An arginine projects from a helix of the target, an SRPBCC family protein from Nocardiopsis, into the middle of the binding site. Its charged tip can pair with carboxylates, while its long stem offers a surface for nonpolar side chains.

Target sequence: MADITVAIDVEVPCRVAYDQWSRFEEWPDFMPDLKGLERPNDVHLRWIITVDGRPVPFDDVITQQVPGDRIAWRTADGDTGHTGLVTFRPTGESSCRITFQLTTFPEGAAEQFGDQPGVEKGRAVRILRNFKKHIESTWRPPV

Starting minibinder, 68 residues: SIDYSEIFKYPYLLGLLLDFQAEFEESGGNERIIAEYTELLEHFSPEEARIFRRAMRQFVAEYRRRNQ

All structures and binding outcomes here are computed, and none has been tested by experiment.

The arginine is target R129. Beside it lie the target's basic R126 and K133 and a low nonpolar patch formed by G118, V119, G122 and V125. The binder covers this surface with its first two helices. Each design changes the parent sequence, meaning the best binder found up to that point.

## Design 1: Shorter polar side chains and an arginine

The changes are Y12→R, E23→N, E26→D and H43→N. Binder Y12 covers the nonpolar patch, E23 and E26 pair with target R129 and K133 respectively, and H43 hydrogen-bonds to the backbone of target A7. With these changes, affinity will probably fall sharply. The binder cannot be placed reliably, perhaps because packing and charge pairing are disturbed together.

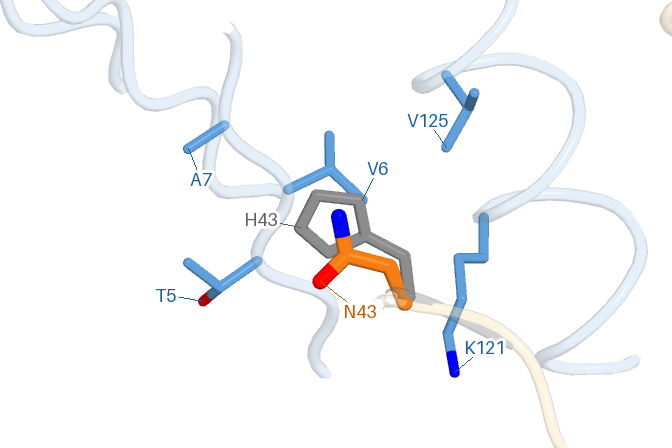
H43→N overlaid on the parent pose near target V6, A7, K121 and V125, with the old side chain gray, the new one orange and target residues blue. Dashes in these pictures mark polar contacts in a single prediction; some don't hold up in repeat predictions, and the text doesn't count them.

## Design 2: Exchanging hydrophobic residues

Y12→M, L16→V and L40→M alter the residues that cover the patch, with binder L16 and L40 both resting on target V125. The variant is expected to fall short of the parent sequence in binding. Its position on the target is uncertain, which suggests that shape matters as well as hydrophobicity.

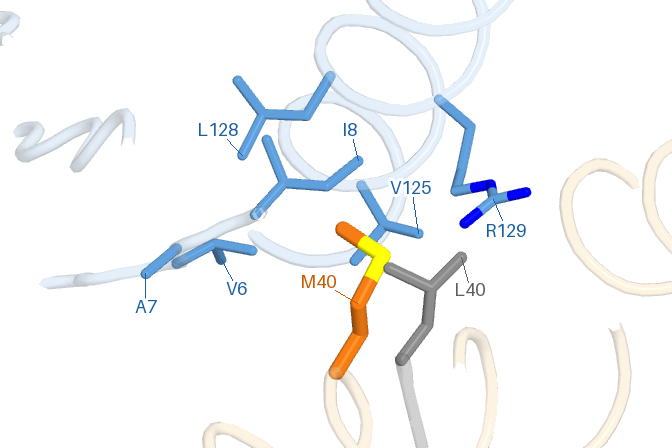
L40→M near target I8, V125, L128 and R129.

## Design 3: Amides and aromatic rings

Y12→N and H43→F replace the residues on the target's patch and strand, while G15→Q and I33→W enlarge residues that graze target R126 and R129 respectively. The binder ends up with much weaker predicted binding. No dependable arrangement emerges; lost packing, a lost hydrogen bond and crowding could each contribute.

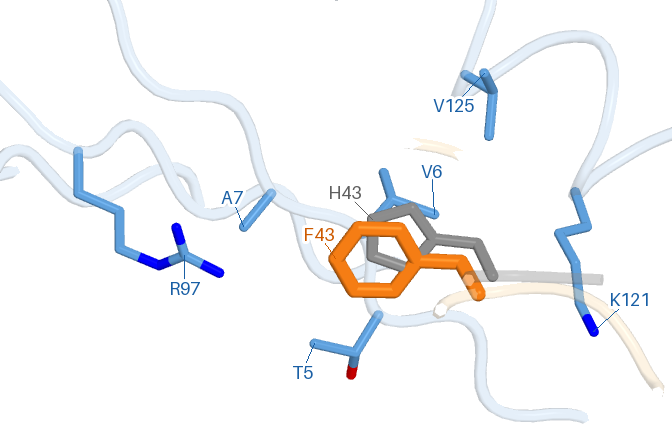
H43→F near target V6, A7, K121 and V125.

## Design 4: A methyl group and shorter acids

The changes are G15→A, E23→D, E36→D and E39→D. Binder G15 grazes target R126, E23 and E36 form salt bridges with target R129, and E39 has no lasting partner. The resulting complex is predicted to be tighter, and this becomes the parent sequence.

A15 now rests against target R126, and D23 pairs with both R129 and K133. Binder D36 keeps its bridge to R129, to which binder Y37 adds a hydrogen bond. In exchange, L16 loses target R126, D19 loses its hydrogen bond to target N130, and binder R32 approaches the like-charged target K132. Shorter acids may hold the basic residues more precisely, and alanine may steady the helix, but the contributions cannot be separated.

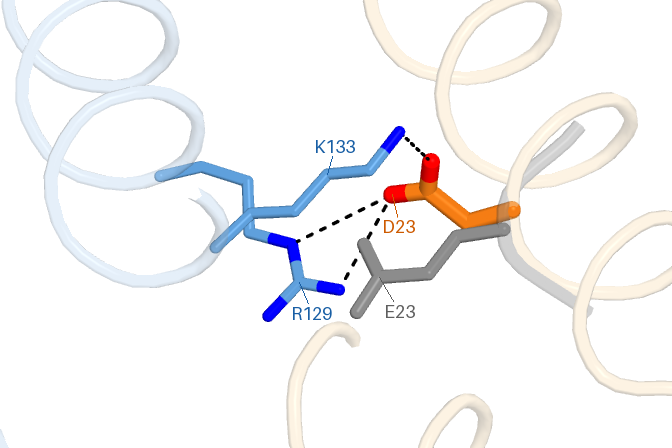
E23→D beside target R129 and K133.

## Design 5: Along the first helix

A15→E alters the contact with target R126, D23→Y replaces the acid between target R129 and K133, and E26→D shortens another partner of K133. Predicted affinity drops steeply. The model finds no convincing placement, plausibly because tyrosine cannot replace the salt bridges of D23 and glutamate is too large for position 15.

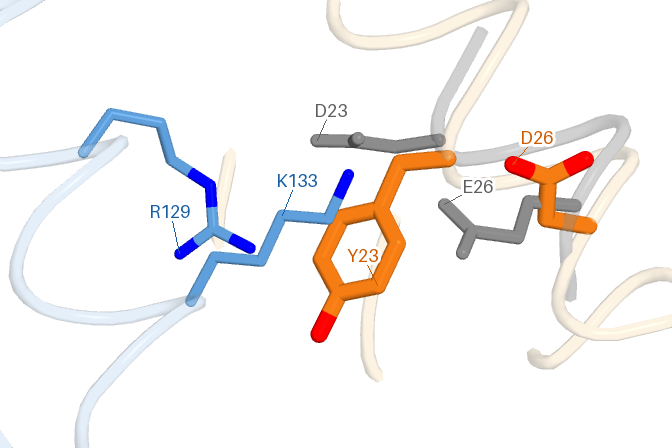
D23→Y and E26→D beside target R129 and K133.

## Design 6: Around target R126

A15→E and D19→K change the residues that respectively touch and pair with target R126, while L16→I reshapes the contact with target V125. Given these changes, the variant is expected to bind far less well than the parent sequence. Its contacts are unresolved, but lysine at 19 would turn an attraction to arginine into repulsion.

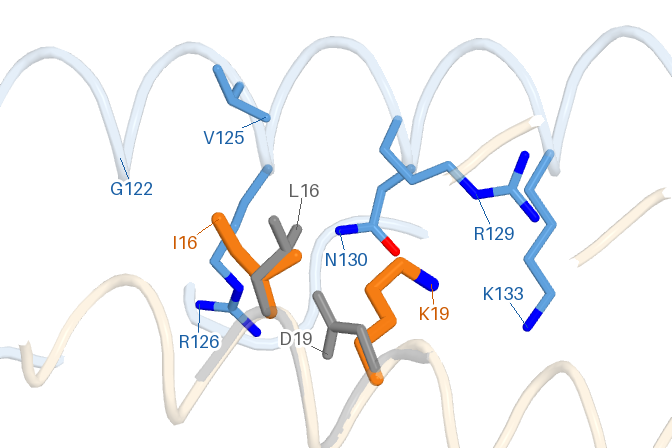
L16→I and D19→K overlaid on the parent pose near target V125, R126, R129 and N130.

## Design 7: Adjacent acids

A15→D and L16→E put carboxylates where nonpolar groups meet target R126 and V125. Modelled binding ends up much worse, with no settled geometry. Burying a charge against valine probably costs more than any attraction to the nearby arginines repays.

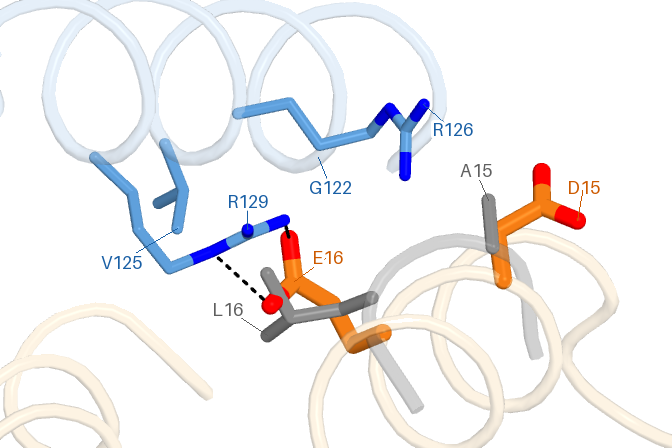
A15→D and L16→E near target G122, V125, R126 and R129.

## Design 8: Redistributing rings

The changes are L16→Y, D23→W, H43→L and F44→Y. Binder L16, H43 and F44 surround target V125, and D23 pairs with target R129 and K133. The complex is predicted to be far looser than that of the parent sequence. It has no reliable structure, though added bulk and the removal of polar contacts are reasonable suspects.

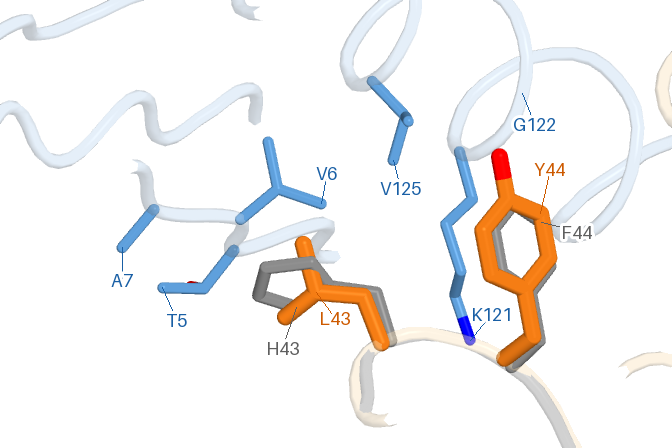
H43→L and F44→Y overlaid on the parent pose near target A7, K121, G122 and V125.

## Design 9: A longer acid and a glycine

D23→E lengthens the acid between target R129 and K133, and A55→G changes the third helix, away from the target. Affinity will probably decrease. E23 pairs only with R129, binder Y37 loses its hydrogen bond to that arginine, and binder F44 leaves target G122. The longer acid may shift the fit, although glycine could also destabilize the binder's fold.

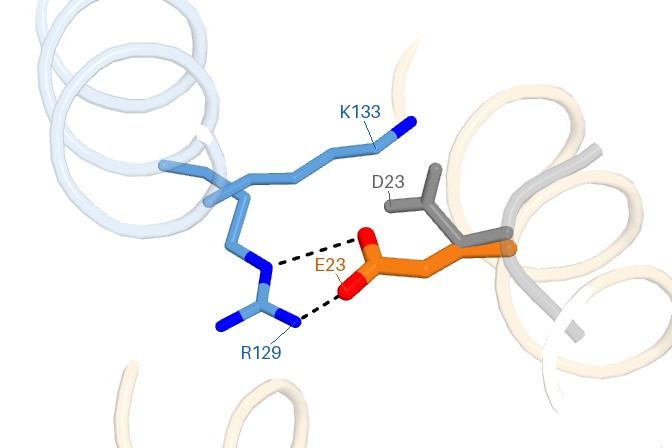
D23→E beside target R129 and K133.

## Design 10: Charges facing the lysines

The changes are A15→P, D23→E, E26→R and R32→W. A15 touches target R126, D23 and E26 share target K133, and R32 pairs with target E136 near K132. The variant is expected to bind less well than the parent sequence.

P15 and E23 keep their predecessors' contacts and L16 regains target R126. However, R26 confronts target K133, W32 has no steady partner, and Y37 loses its hydrogen bond. Charge repulsion is a likely cost, possibly compounded by proline in a helix.

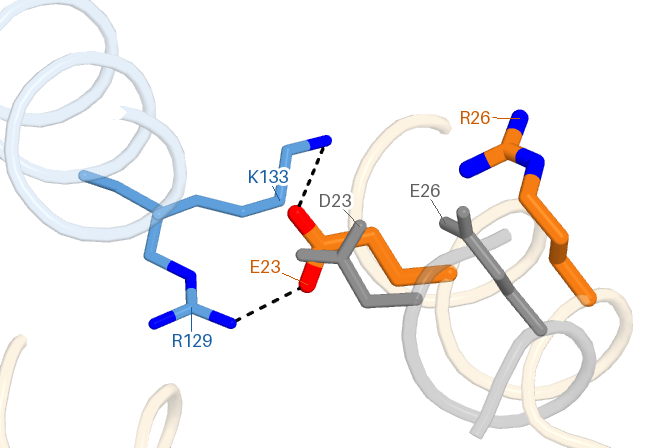
D23→E and E26→R beside target R129 and K133.

## Design 11: Acids of the second helix

D36→S and E42→D alter residues that form salt bridges with target R129 and R97 respectively. The binder ends up far weaker in the prediction. S36 only brushes target R129 and K132, and D42 loses its partner. Removing a charge from beside the central arginine is a plausible cause, though it is not tested alone.

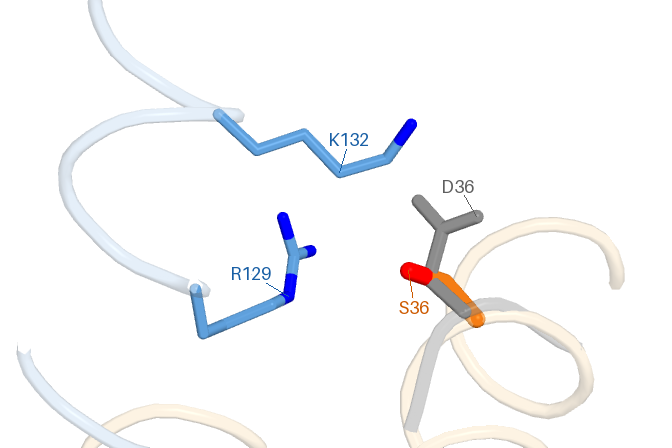
D36→S near target R129 and K132.

## Design 12: Hydrophobic residues outside the interface

F8→R, F24→L and I51→A replace binder residues that make no lasting contact with the target. The complex is likely tighter, by prediction, and the changes enter the parent sequence. The new residues do not engage the target either, so contacts leave the gain unexplained.

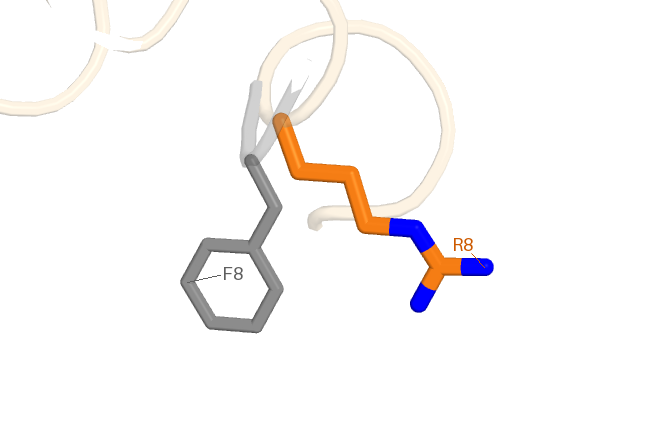
F8→R, with no target residue near enough to show.

## Design 13: Positions 26, 33 and 37

The changes are E26→D, I33→Y and Y37→P. E26 pairs with target K133, I33 grazes target R129, and Y37 both lies against and hydrogen-bonds to that arginine. Affinity will probably decrease greatly.

D26 loses K133, P37 scarcely reaches R129, and binder D36 loses its salt bridge, while Y12 and H43 give up some packing. New contacts, including Y33 with target S137 and binder A35 with target R129 and K132, apparently fail to compensate. Proline may distort the second helix as well as removing the aromatic ring.

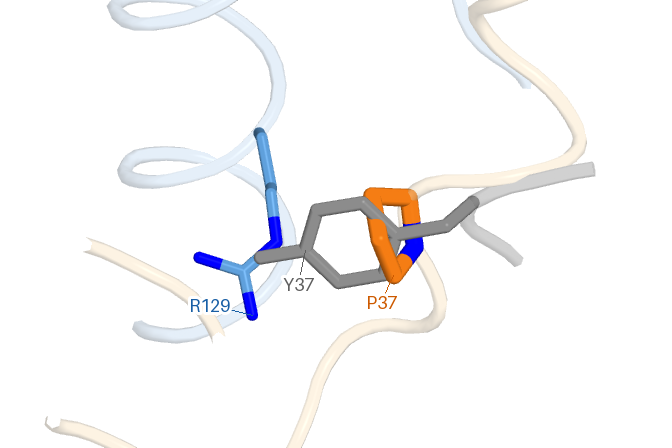
Y37→P beside target R129.

## Design 14: Added positive charge

L18→R and E42→K change residues that have no steady target partner in the current parent sequence. The variant is expected to surpass it in binding, and both changes are carried forward. R18 stays clear of the target and K42 only grazes target A7, so direct contacts offer little explanation.

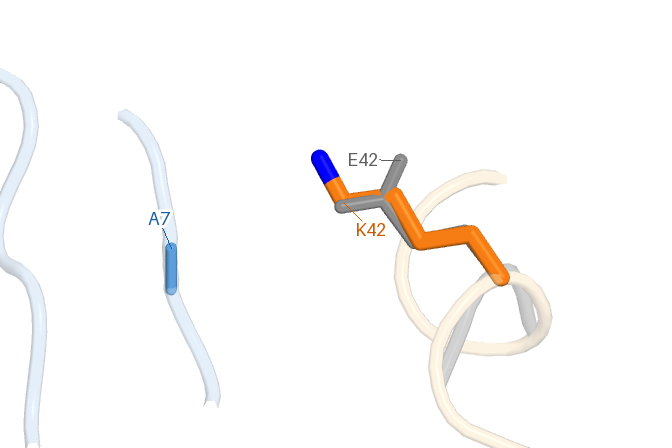
E42→K near target A7.

## Design 15: Resizing the aromatic residues

P11→K, outside the interface, accompanies Y12→G, Y37→W and F44→W. Binder Y12 and F44 both lie on target G122, and Y37 holds target R129. Computed binding ends up much worse, and no trustworthy placement is found. Glycine probably uncovers the patch, while the tryptophans may be too large for their sites.

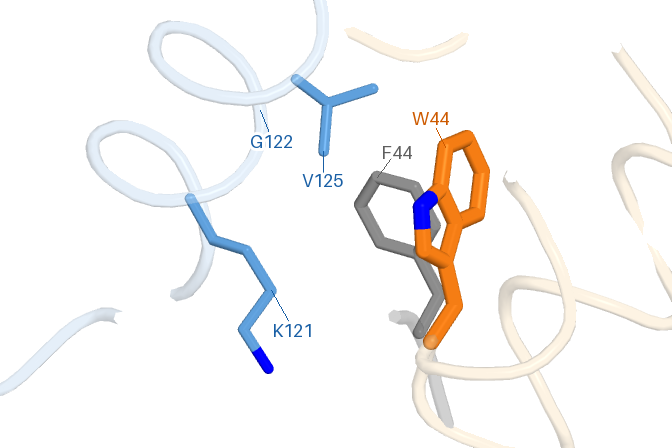
F44→W overlaid on the parent pose near target K121, G122 and V125.

## Design 16: A proline and a charge reversal

E31→P and R66→E affect residues of the second and third helices that lack stable target contacts. The complex is predicted to be about as tight as before, and the parent sequence stands. Neither new residue engages the target; proline may be tolerated because it lies near the start of its helix.

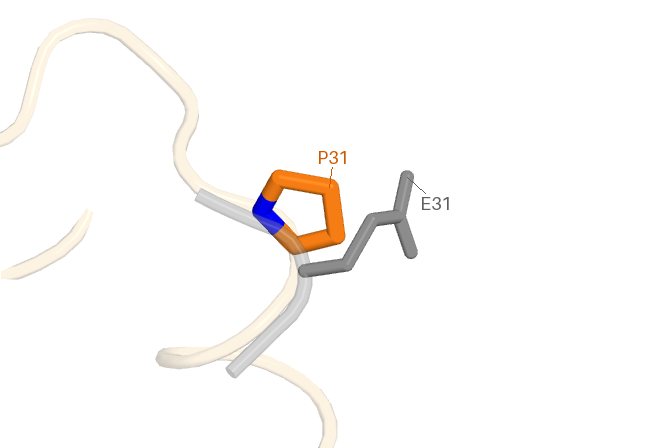
E31→P, with no target residue close enough to appear.

## Design 17: The amino terminus and third helix

I2→V, A55→V and R66→E all lie outside the interface. With these changes, affinity will probably stay put, and they are not retained. The replacements also stay off the target, consistent with their small effect.

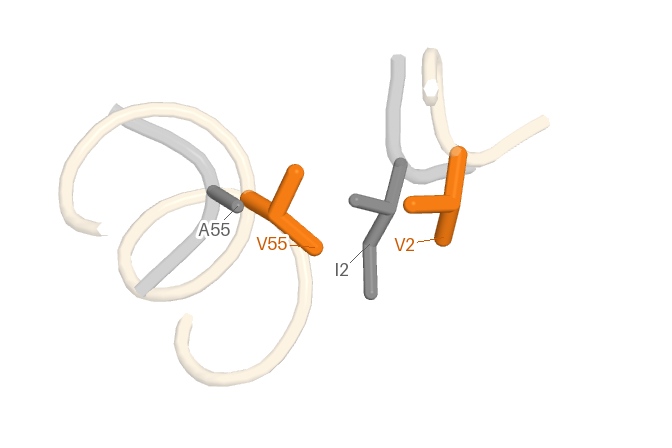
I2→V and A55→V, with no target residue within drawing range.

## Design 18: Relocating acids

The changes are D23→E, I33→D, D36→S and F44→D. D23 and D36 pair with target R129, I33 grazes it, and F44 rests on target K121, G122 and V125. The variant is expected to fall far short of the parent sequence. Its binding mode is undefined, plausibly because R129 loses an acid while a charge replaces a ring on the nonpolar patch.

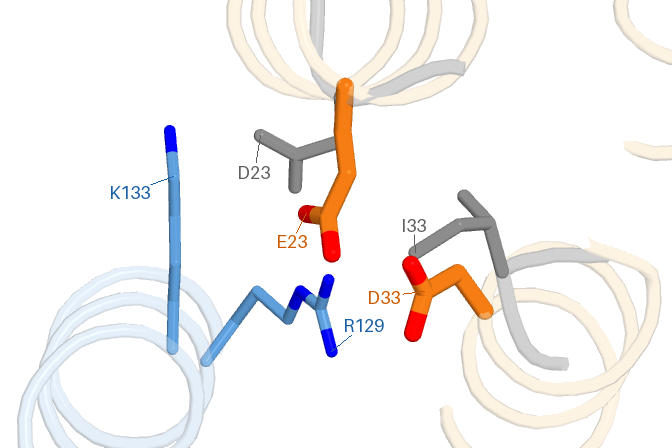
D23→E and I33→D overlaid on the parent pose beside target R129 and K133.

## Design 19: Across the nonpolar patch

The changes are Y12→D, L16→F, I33→V and H43→F. Y12 and L16 cover the patch, I33 grazes target R129, and H43 hydrogen-bonds to target A7 and K121. Predicted binding ends up worse.

F16 reaches target R126 and R129 as well as V125, and binder D19 regains target N130. But D12 leaves target G118, and F43 packs without the histidine's hydrogen bonds. Binder Y37 also loses its hydrogen bond, and F44 its contact with target K121. These losses seem to outweigh the added packing.

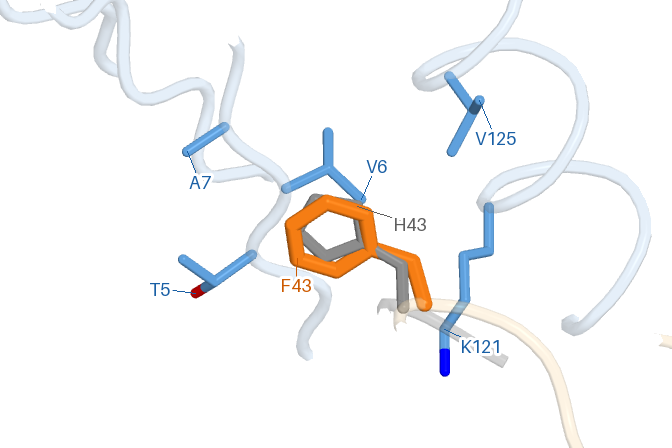
H43→F near target V6, A7, K121 and V125.

## What the target asks of a binder

The best binder is design 14, which carries the changes of designs 4 and 12 and is predicted to bind far better than the starting sequence.

Final sequence: SIDYSEIRKYPYLLALLRDFQADLEESGGNERIIADYTDLLKHFSPEEARAFRRAMRQFVAEYRRRNQ

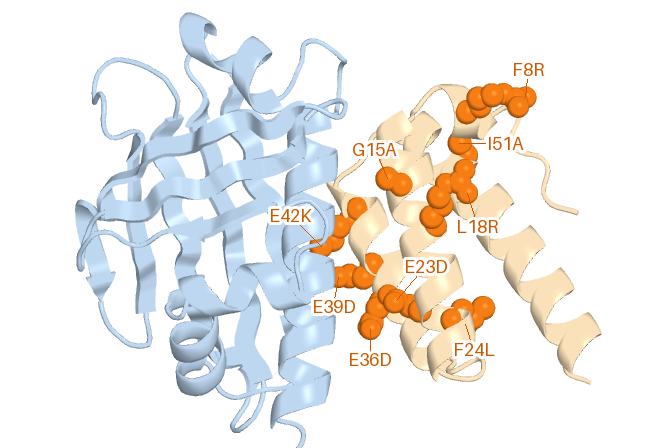
The final complex, with the target pale blue, the binder pale orange and side chains that differ from the start as orange spheres.

The predictions favor acids facing the target's basic helix: binder D19 for R126, D23 and D36 for R129, and D23 and E26 for K133, with binder Y37 also holding R129. On the neighboring nonpolar surface they favor binder Y12, L16, L40 and F44, alongside a small alanine at 15 and an H43 that hydrogen-bonds to the target's strand.

They disfavor removing or reversing those acidic charges, placing charges on the patch, adding much bulk to the interface, and putting proline at 37. Positions outside the interface can also improve predicted binding, for reasons the contacts do not reveal. Because every design combines changes, the preference at any single position remains an inference.